User: The target is an XRE family transcriptional regulator from Alphaproteobacteria.

Target sequence: MDEVEERRHVVLRNLAVHAGAARGRLRLSLDAAARLACLAPEVLAAIENGSDCASSLTVATHLALFLGLTELGLPRPRPAGME

Starting nanobody: QVQLVESGGGLVQAGGSLRLSCAASGRTSGINFMGWYRQAPGKQRELVAAINSRGSTAYGDFVKGRFTISRGNAKNTVYLQMNSLSVEDTAVYYCAAGVPFFDPNGRLVPDEYVYWGQGTQVTVSS

Predicted structure:
């Protein structure tokens, strides 16, 4: 069993659950978000609806970072003034 | 914290042009994209244009090629060139910086995804 493959599946599952809502909070259409995340719109749609099984860990991690989501739901460091 | 300062709004006749500027300062290292949203009275804010750190751009459907976002020499400054303005473009235009993050407990905190400027009024007269 490959640890990279296991992490890839986890990140894609977390994106399927959280990415659409995160995009909505940024007030971005699917097309706009895809452009800003450097993804094809159909790939982003598949990630959001949970049907993507082909995106690499690198692609999934980049999208999570763009949306403000950790790969495992772990928190990102808070900006100053948010304590 | 990120501070955003807009300038360049004002009154212009239909068919005219304006150029908006925005400079970001403070803790800018987390900015994933910068751009412009607009809000007309009684409406929700909508994306006008955004540009990410790699130079990729996105526009609202209503823009239809009339506006162009660009980045200044310092990467924390963005410009919006607005051409062929119509009365329907009248709104407050807000500079925005996308700095999404969570609270340490893993919850999403929506109000912390986008920093907003004070807004600059654009008014297009017929």
């Amino acid at each position: 069993m490959d640890e990279v493959e296991e992490r890839r599946h986890v990140v894609l599952r977390n994106l399927a659950v959280h990415a659409g809502a995160a995009r909505g909070r940024l007030r971005l259409s699917l097309d706009a978000a895809a452009r800003l995340a450097c993804l094809a719109p159909e790939v982003l749609a598949a990630i959001e609806n949970g049907s993507d099984c082909a995106s690499s860990l690198t692609v999934a991690t980049h999208l999570a970072l763009f949306l403000g989501l950790t790969e495992l739901g772990l928190p990102r460091p808070r900006p100053a003034g948010m304590e | 914290q990120v501070q955003l300062v807009e300038s360049g709004g004002g009154l212009v006749q239909a068919g005219g042009s304006l150029r908006l500027s925005c400079a970001a300062s403070g803790r800018t290292s987390g900015i994933n994209f910068m751009g412009w949203y607009r809000q007309a009275p009684g409406k929700q804010r909508e994306l006008v244009a955004a540009i990410n750190s790699r130079g990729s751009t996105a526009y609202g459907d209503f823009v239809k090629g009339r506006f162009t976002i660009s980045r200044g020499n310092a990467k924390n400054t963005v410009y919006l060139q607005m051409n062929s303005l119509s009365v329907e473009d009248t709104a407050v235009y807000y500079c925005a910086a996308g700095v999404p993050f969570f609270d340490p407990n893993g919850r999403l905190v929506p109000d912390e995804y986008v920093y907003w400027g004070q807004g600059t009024q654009v008014t297009v007269s017929s």

Reply: All structures and binding changes here are computed predictions, not lab measurements.

User: The first mutant carries the binder edits Pro100→Val and Phe101→Tyr, in CDR3. Pro100's backbone hydrogen-bonds to target Arg76, while Phe101 has no consistent contact. How does the pair alter recognition?

Reply: Predicted recognition worsens. No reliable binding position emerges, so the cause is unclear. The starting design remains the reference, the best so far, on which the next mutant is built.

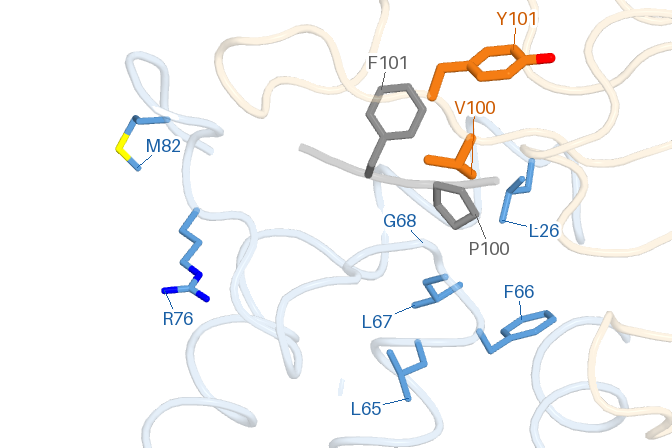
Pro100→Val and Phe101→Tyr, with old side chains gray, new ones orange, and target residues including Leu65, Phe66 and Arg76 blue. The close-ups each come from a single predicted structure, whose polar contacts are dashed; the text goes by what most predictions agree on, which may be fewer bonds.

User: How would binding shift with Phe102→Arg and Val114→Leu? In CDR3, Phe102 grazes target Arg76, and Val114 grazes target Leu26.

Reply: It is predicted to strengthen greatly, making this the reference. Leu114 rests against target Leu26, while Arg102 finds no steady partner. The binder shifts, its Phe33 reaching target Leu36 and its Gln44 losing a hydrogen bond to target Arg27. Leucine's longer reach may improve hydrophobic packing, but neither edit can be credited alone.

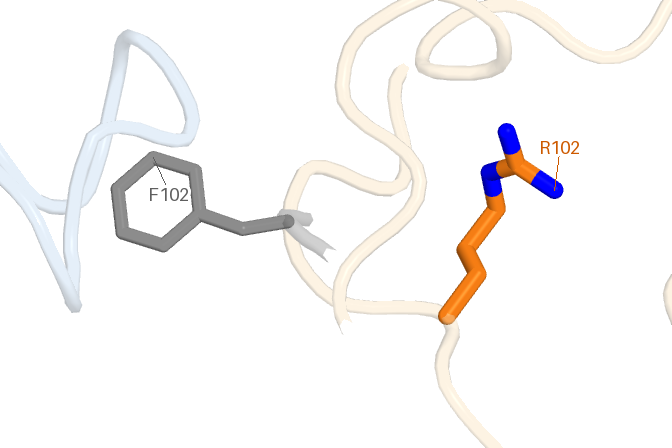
Phe102→Arg, with the old binder laid onto the new pose and no target residue near enough to draw.

User: Ala58 in CDR2 nestles against target Ala32, Arg35 and Leu36. With Ala58→Leu, does the binder hold on any differently?

Reply: Yes, its predicted hold is far weaker, with no dependable placement. The space against this target helix probably cannot fit leucine.

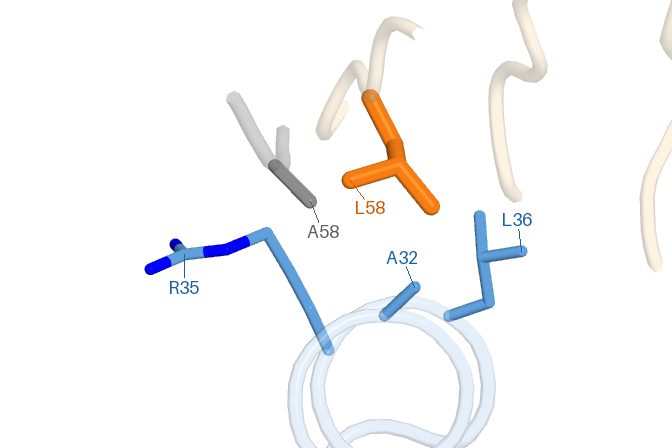
Ala58→Leu beside target Ala32, Arg35 and Leu36.

User: Asn52 in CDR2 hydrogen-bonds to the backbone of target Leu36. How does Asn52→Trp alter recognition?

Reply: Predicted recognition worsens sharply, and the binder's position becomes uncertain. Tryptophan likely sacrifices that bond and crowds the site.

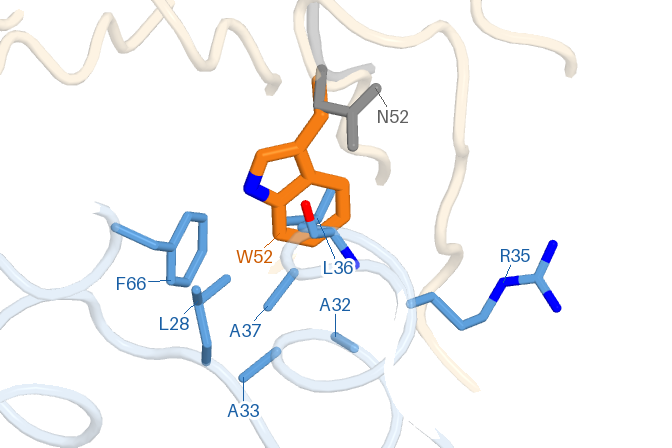
Asn52→Trp laid onto the reference pose, near target Arg35, Leu36 and Phe66.

User: Ala50 in CDR2 lies against target Leu36. How would binding shift with Ala50→Val?

Reply: It is expected to weaken greatly. Val50 touches target Leu28 and Leu36, and that Leu36 gains packing with binder Asn52 but loses it with Ala58. Valine's extra bulk may disturb a close fit.

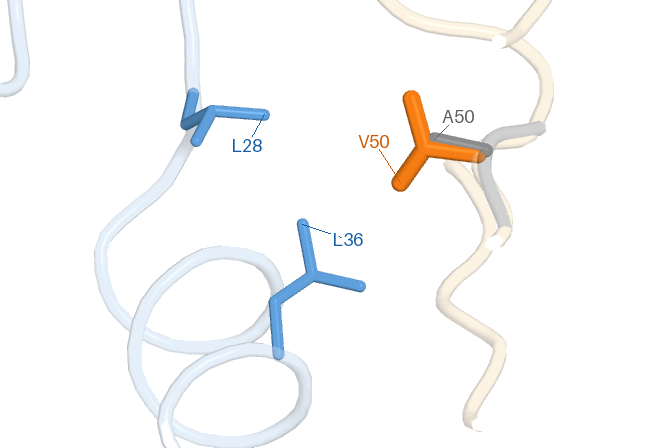
Ala50→Val beside target Leu28 and Leu36.

User: Phe33 in CDR1 contacts target Leu36 and Phe66. Does Phe33→His change the binder's hold?

Reply: Yes, it loses much of its predicted hold and has no clear placement. Smaller and more polar, histidine probably suits this hydrophobic patch poorly.

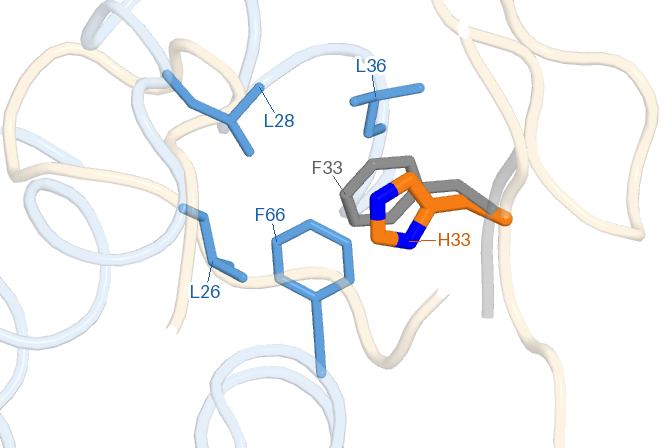
Phe33→His laid onto the reference pose, near target Leu26, Leu28, Leu36 and Phe66.

User: How do Asn52→Asp and Pro100→Asp together alter recognition? Asn52 bonds to target Leu36's backbone, and Pro100 now skims target Leu65 through Gly68.

Reply: Modelled recognition is far worse, with no trustworthy arrangement. Negative charge may be costly beside these uncharged residues, though this pair cannot show which edit matters.

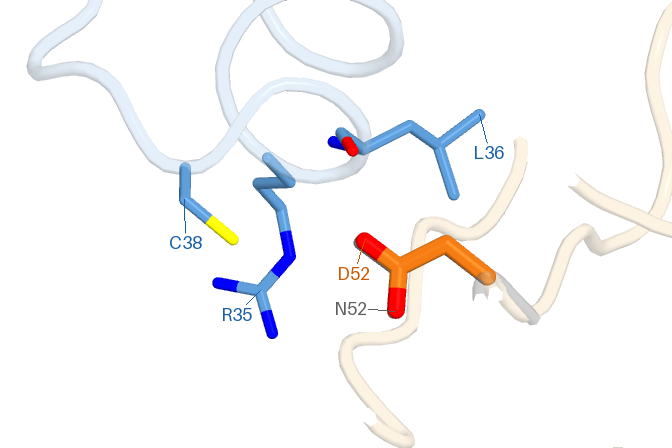
Asn52→Asp from the double mutant, laid onto the reference pose near target Arg35, Leu36 and Cys38.

User: How would binding shift with Asn52→Asp alone, at that same backbone contact?

Reply: Predicted binding again weakens greatly, and placement is unresolved, so this edit suffices for a large loss. Aspartate is similar in size but lacks asparagine's amide hydrogens, suggesting that the target backbone needs a hydrogen-bond donor.

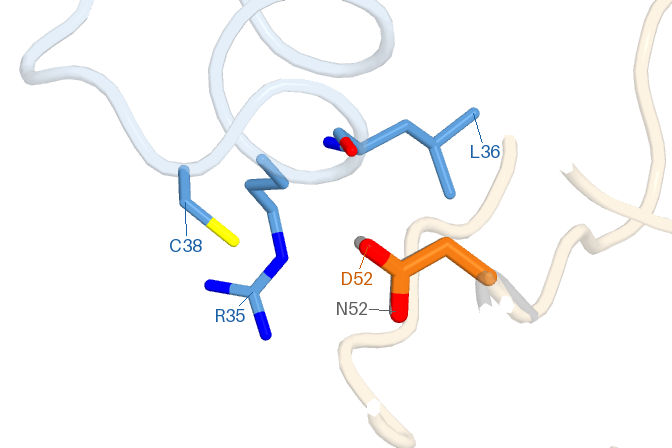
Asn52→Asp alone, laid onto the reference pose near target Arg35, Leu36 and Cys38.

User: Ser56 in CDR2 hydrogen-bonds to target Arg35's backbone. With Ser56→Phe, does the binder hold on differently?

Reply: Not really; the predicted hold is about the same, and the reference stays. Phe56 leans on target Cys38, and binder Asn52 adds packing with target Leu36, perhaps offsetting the lost bond.

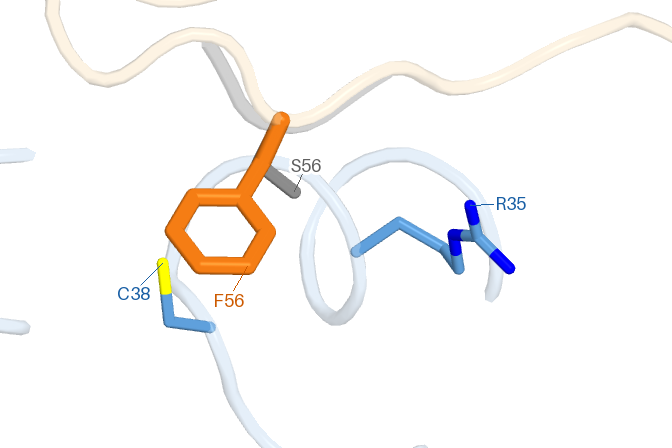
Ser56→Phe beside target Arg35 and Cys38.

User: Leu114 sits against target Leu26. How does Leu114→Trp alter recognition?

Reply: Predicted recognition falls steeply. Trp114 still meets target Leu26, but the binder shifts and its Tyr113 loses that contact. The large ring may displace its neighbour.

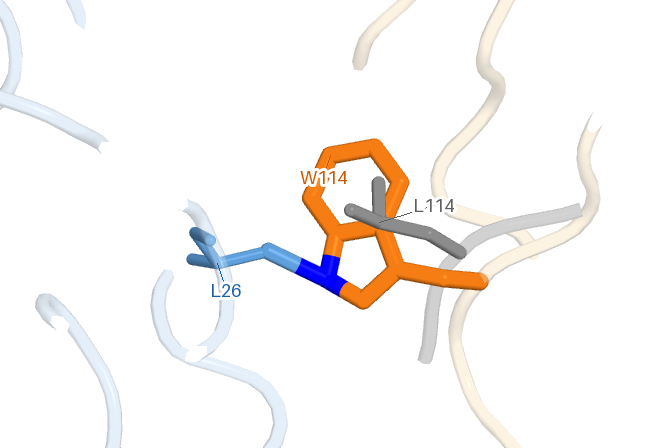
Leu114→Trp beside target Leu26.

User: How would binding shift with Pro100→Ser and Tyr113→Leu? Pro100 brushes target Leu65 through Gly68, while Tyr113, also in CDR3, contacts target Leu26, Leu67 and Gly68.

Reply: Predicted binding hardly changes, so neither edit is kept. In a shifted pose, Ser100 hydrogen-bonds to target Leu65's backbone, Leu113 meets target Arg25 and Gly68, and binder Leu108 reaches target Leu65. These contacts may balance those lost.

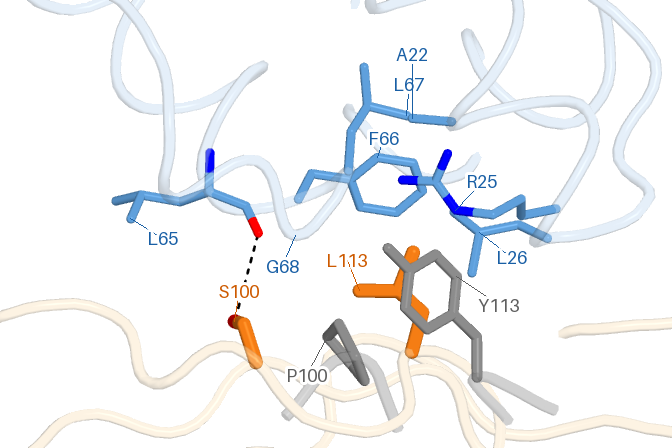
Pro100→Ser and Tyr113→Leu near target Arg25, Leu26, Leu65 and Gly68.

User: Does pairing Asn52→Asp with Tyr113→Trp change the hold? Asn52 bonds to target Leu36, and Tyr113 lies against target Leu26, Leu67 and Gly68.

Reply: Yes, the computed hold is far weaker. Trp113 contacts target Ala22, Arg25 and Leu26, while Asp52 only grazes target Leu36 and Phe66. Binder Arg54 gains packing and a hydrogen bond with target His62, but binder Phe33 leaves target Leu36, and binder Asp61 nears the like-charged target Asp31. Asn52→Asp could explain the loss by itself, leaving tryptophan's effect unknown.

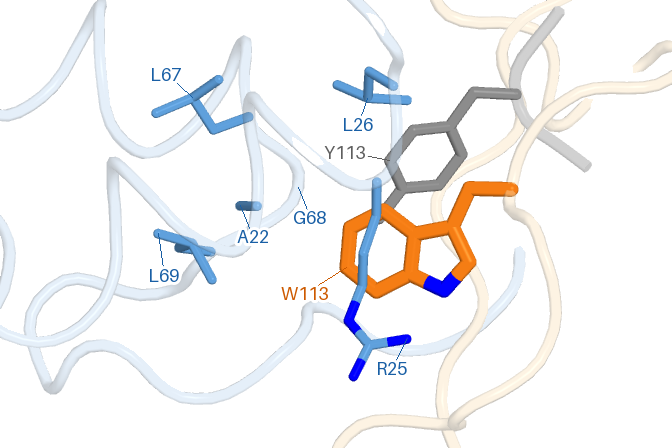
Tyr113→Trp near target Ala22, Arg25, Leu26 and Leu67.

User: Asn32 in CDR1 hydrogen-bonds to target Phe66's backbone. How does Asn32→Leu alter recognition?

Reply: Predicted recognition improves, and this becomes the reference. The binder shifts, and Leu32 settles against target Phe66. Nonpolar packing seems to suit this patch better than the hydrogen bond does.

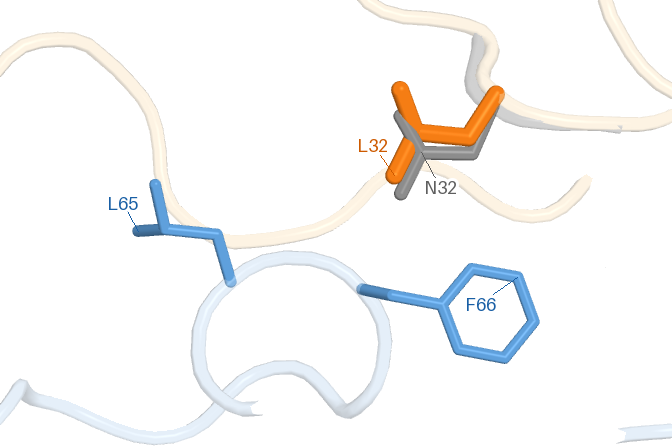
Asn32→Leu beside target Leu65 and Phe66.

User: Pro100 now lightly touches target Leu65 and Gly68. How would binding shift with Pro100→Val alone?

Reply: It is predicted to strengthen, giving a new reference. Val100 only brushes target Leu65, but the pose changes: binder Arg102 forms a salt bridge with target Glu71, and binder Leu108 meets target Thr70. Binder Leu32 trades target Phe66 for Leu65, and binder Phe33 loses target Leu36.

Removing proline's backbone constraint may let CDR3 settle better. The first mutant also has this valine, but with Tyr101 and a different background, either of which could explain the contrast.

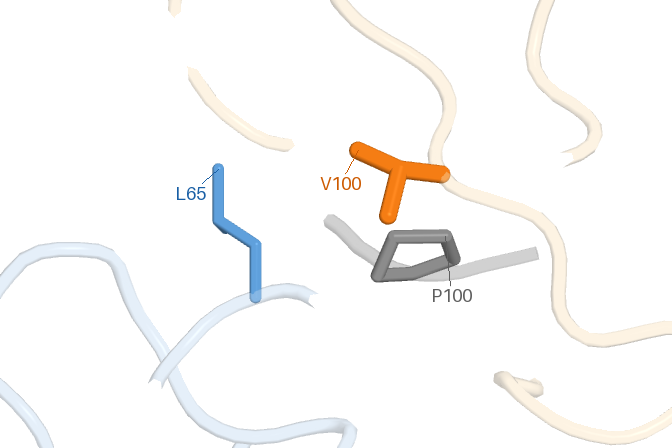
Pro100→Val beside target Leu65.

User: In CDR3, Asp111's backbone hydrogen-bonds to target Arg76. Tyr113 contacts target Leu26 and Phe66 through Gly68, and bonds to Phe66's backbone. With Asp111→Glu and Tyr113→Asn, does the hold differ?

Reply: Yes, the predicted hold loosens. Glu111 merely grazes target Gly68, as Asn113 does target Arg25. Binder Pro110 gains target Gly68, but the salt bridge disappears, and binder Leu32 and Leu108 lose target Leu65 and Thr70 respectively. Losing tyrosine's broad surface is a plausible cause, though the edits are not separated.

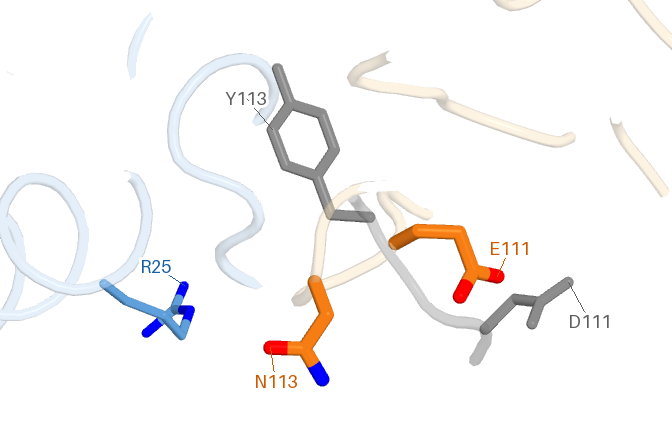
Asp111→Glu and Tyr113→Asn with target Arg25.

User: Gly106 in CDR3 just reaches target Glu71. How does Gly106→Pro alter recognition?

Reply: Modelled recognition worsens greatly. Pro106 has no lasting contact. Although binder Val100 packs against target Leu65, binder Leu108, Pro110 and Asp111 lose their respective contacts with target Thr70, Pro77 and Arg76. Proline may forbid a loop shape that glycine allows.

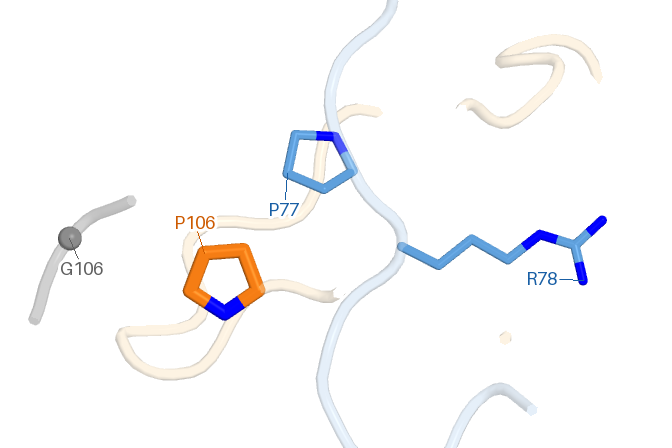
Gly106→Pro near target Pro77 and Arg78.

User: Ser56 now skims target Arg35, Leu36 and Cys38. How would binding shift with Ser56→Leu?

Reply: It is expected to stay about level, so the reference stands. Leu56 rests on target Cys38, as phenylalanine does, suggesting room for bulk but little reward.

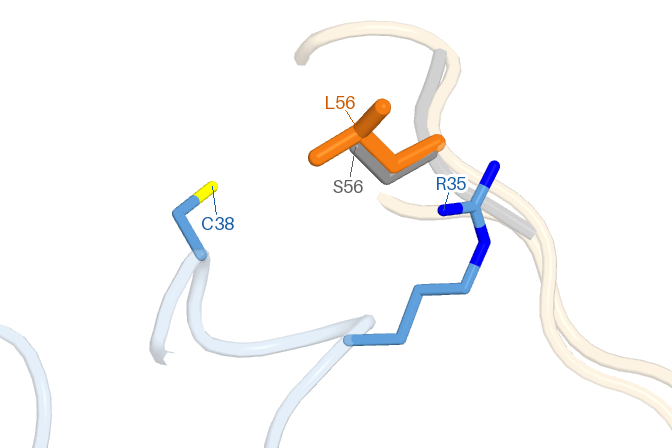
Ser56→Leu beside target Arg35 and Cys38.

User: Which design is best overall, and what does this target want from a binder?

Reply: The best carries Asn32→Leu, Pro100→Val, Phe102→Arg and Val114→Leu, and is predicted to bind far better than the start, with a confidently modelled interface.

Its sequence: QVQLVESGGGLVQAGGSLRLSCAASGRTSGILFMGWYRQAPGKQRELVAAINSRGSTAYGDFVKGRFTISRGNAKNTVYLQMNSLSVEDTAVYYCAAGVVFRDPNGRLVPDEYLYWGQGTQVTVSS

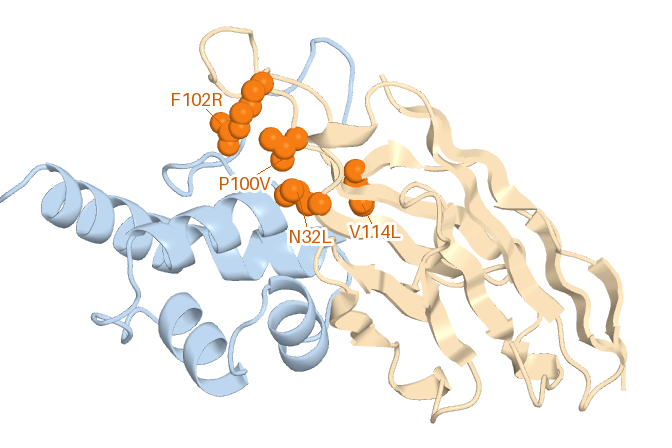
The whole final complex, target pale blue and binder pale orange, with side chains that differ from the start as orange spheres.

The predictions favor a close fit around target Leu36: small alanines at binder positions 50 and 58, and Asn52 bonding to the backbone. Against target Leu65 and Phe66, they favor hydrophobic Leu32 and Phe33. Target Leu26 is covered by binder Tyr113, Leu114 and framework Tyr37, with framework Gln44 and Leu47 meeting target Arg27 and Leu28, though no mutant tests those framework positions.

In CDR3, they favor Val100 and a flexible Gly106, in a loop that pairs Arg102 with target Glu71 and reaches target Thr70, Arg76 and Pro77. Binder position 56 accepts larger hydrophobic side chains without clear gain.

They disfavor extra bulk at binder positions 50 and 58, aspartate or tryptophan at 52, histidine at 33, proline at 106 and tryptophan at 114.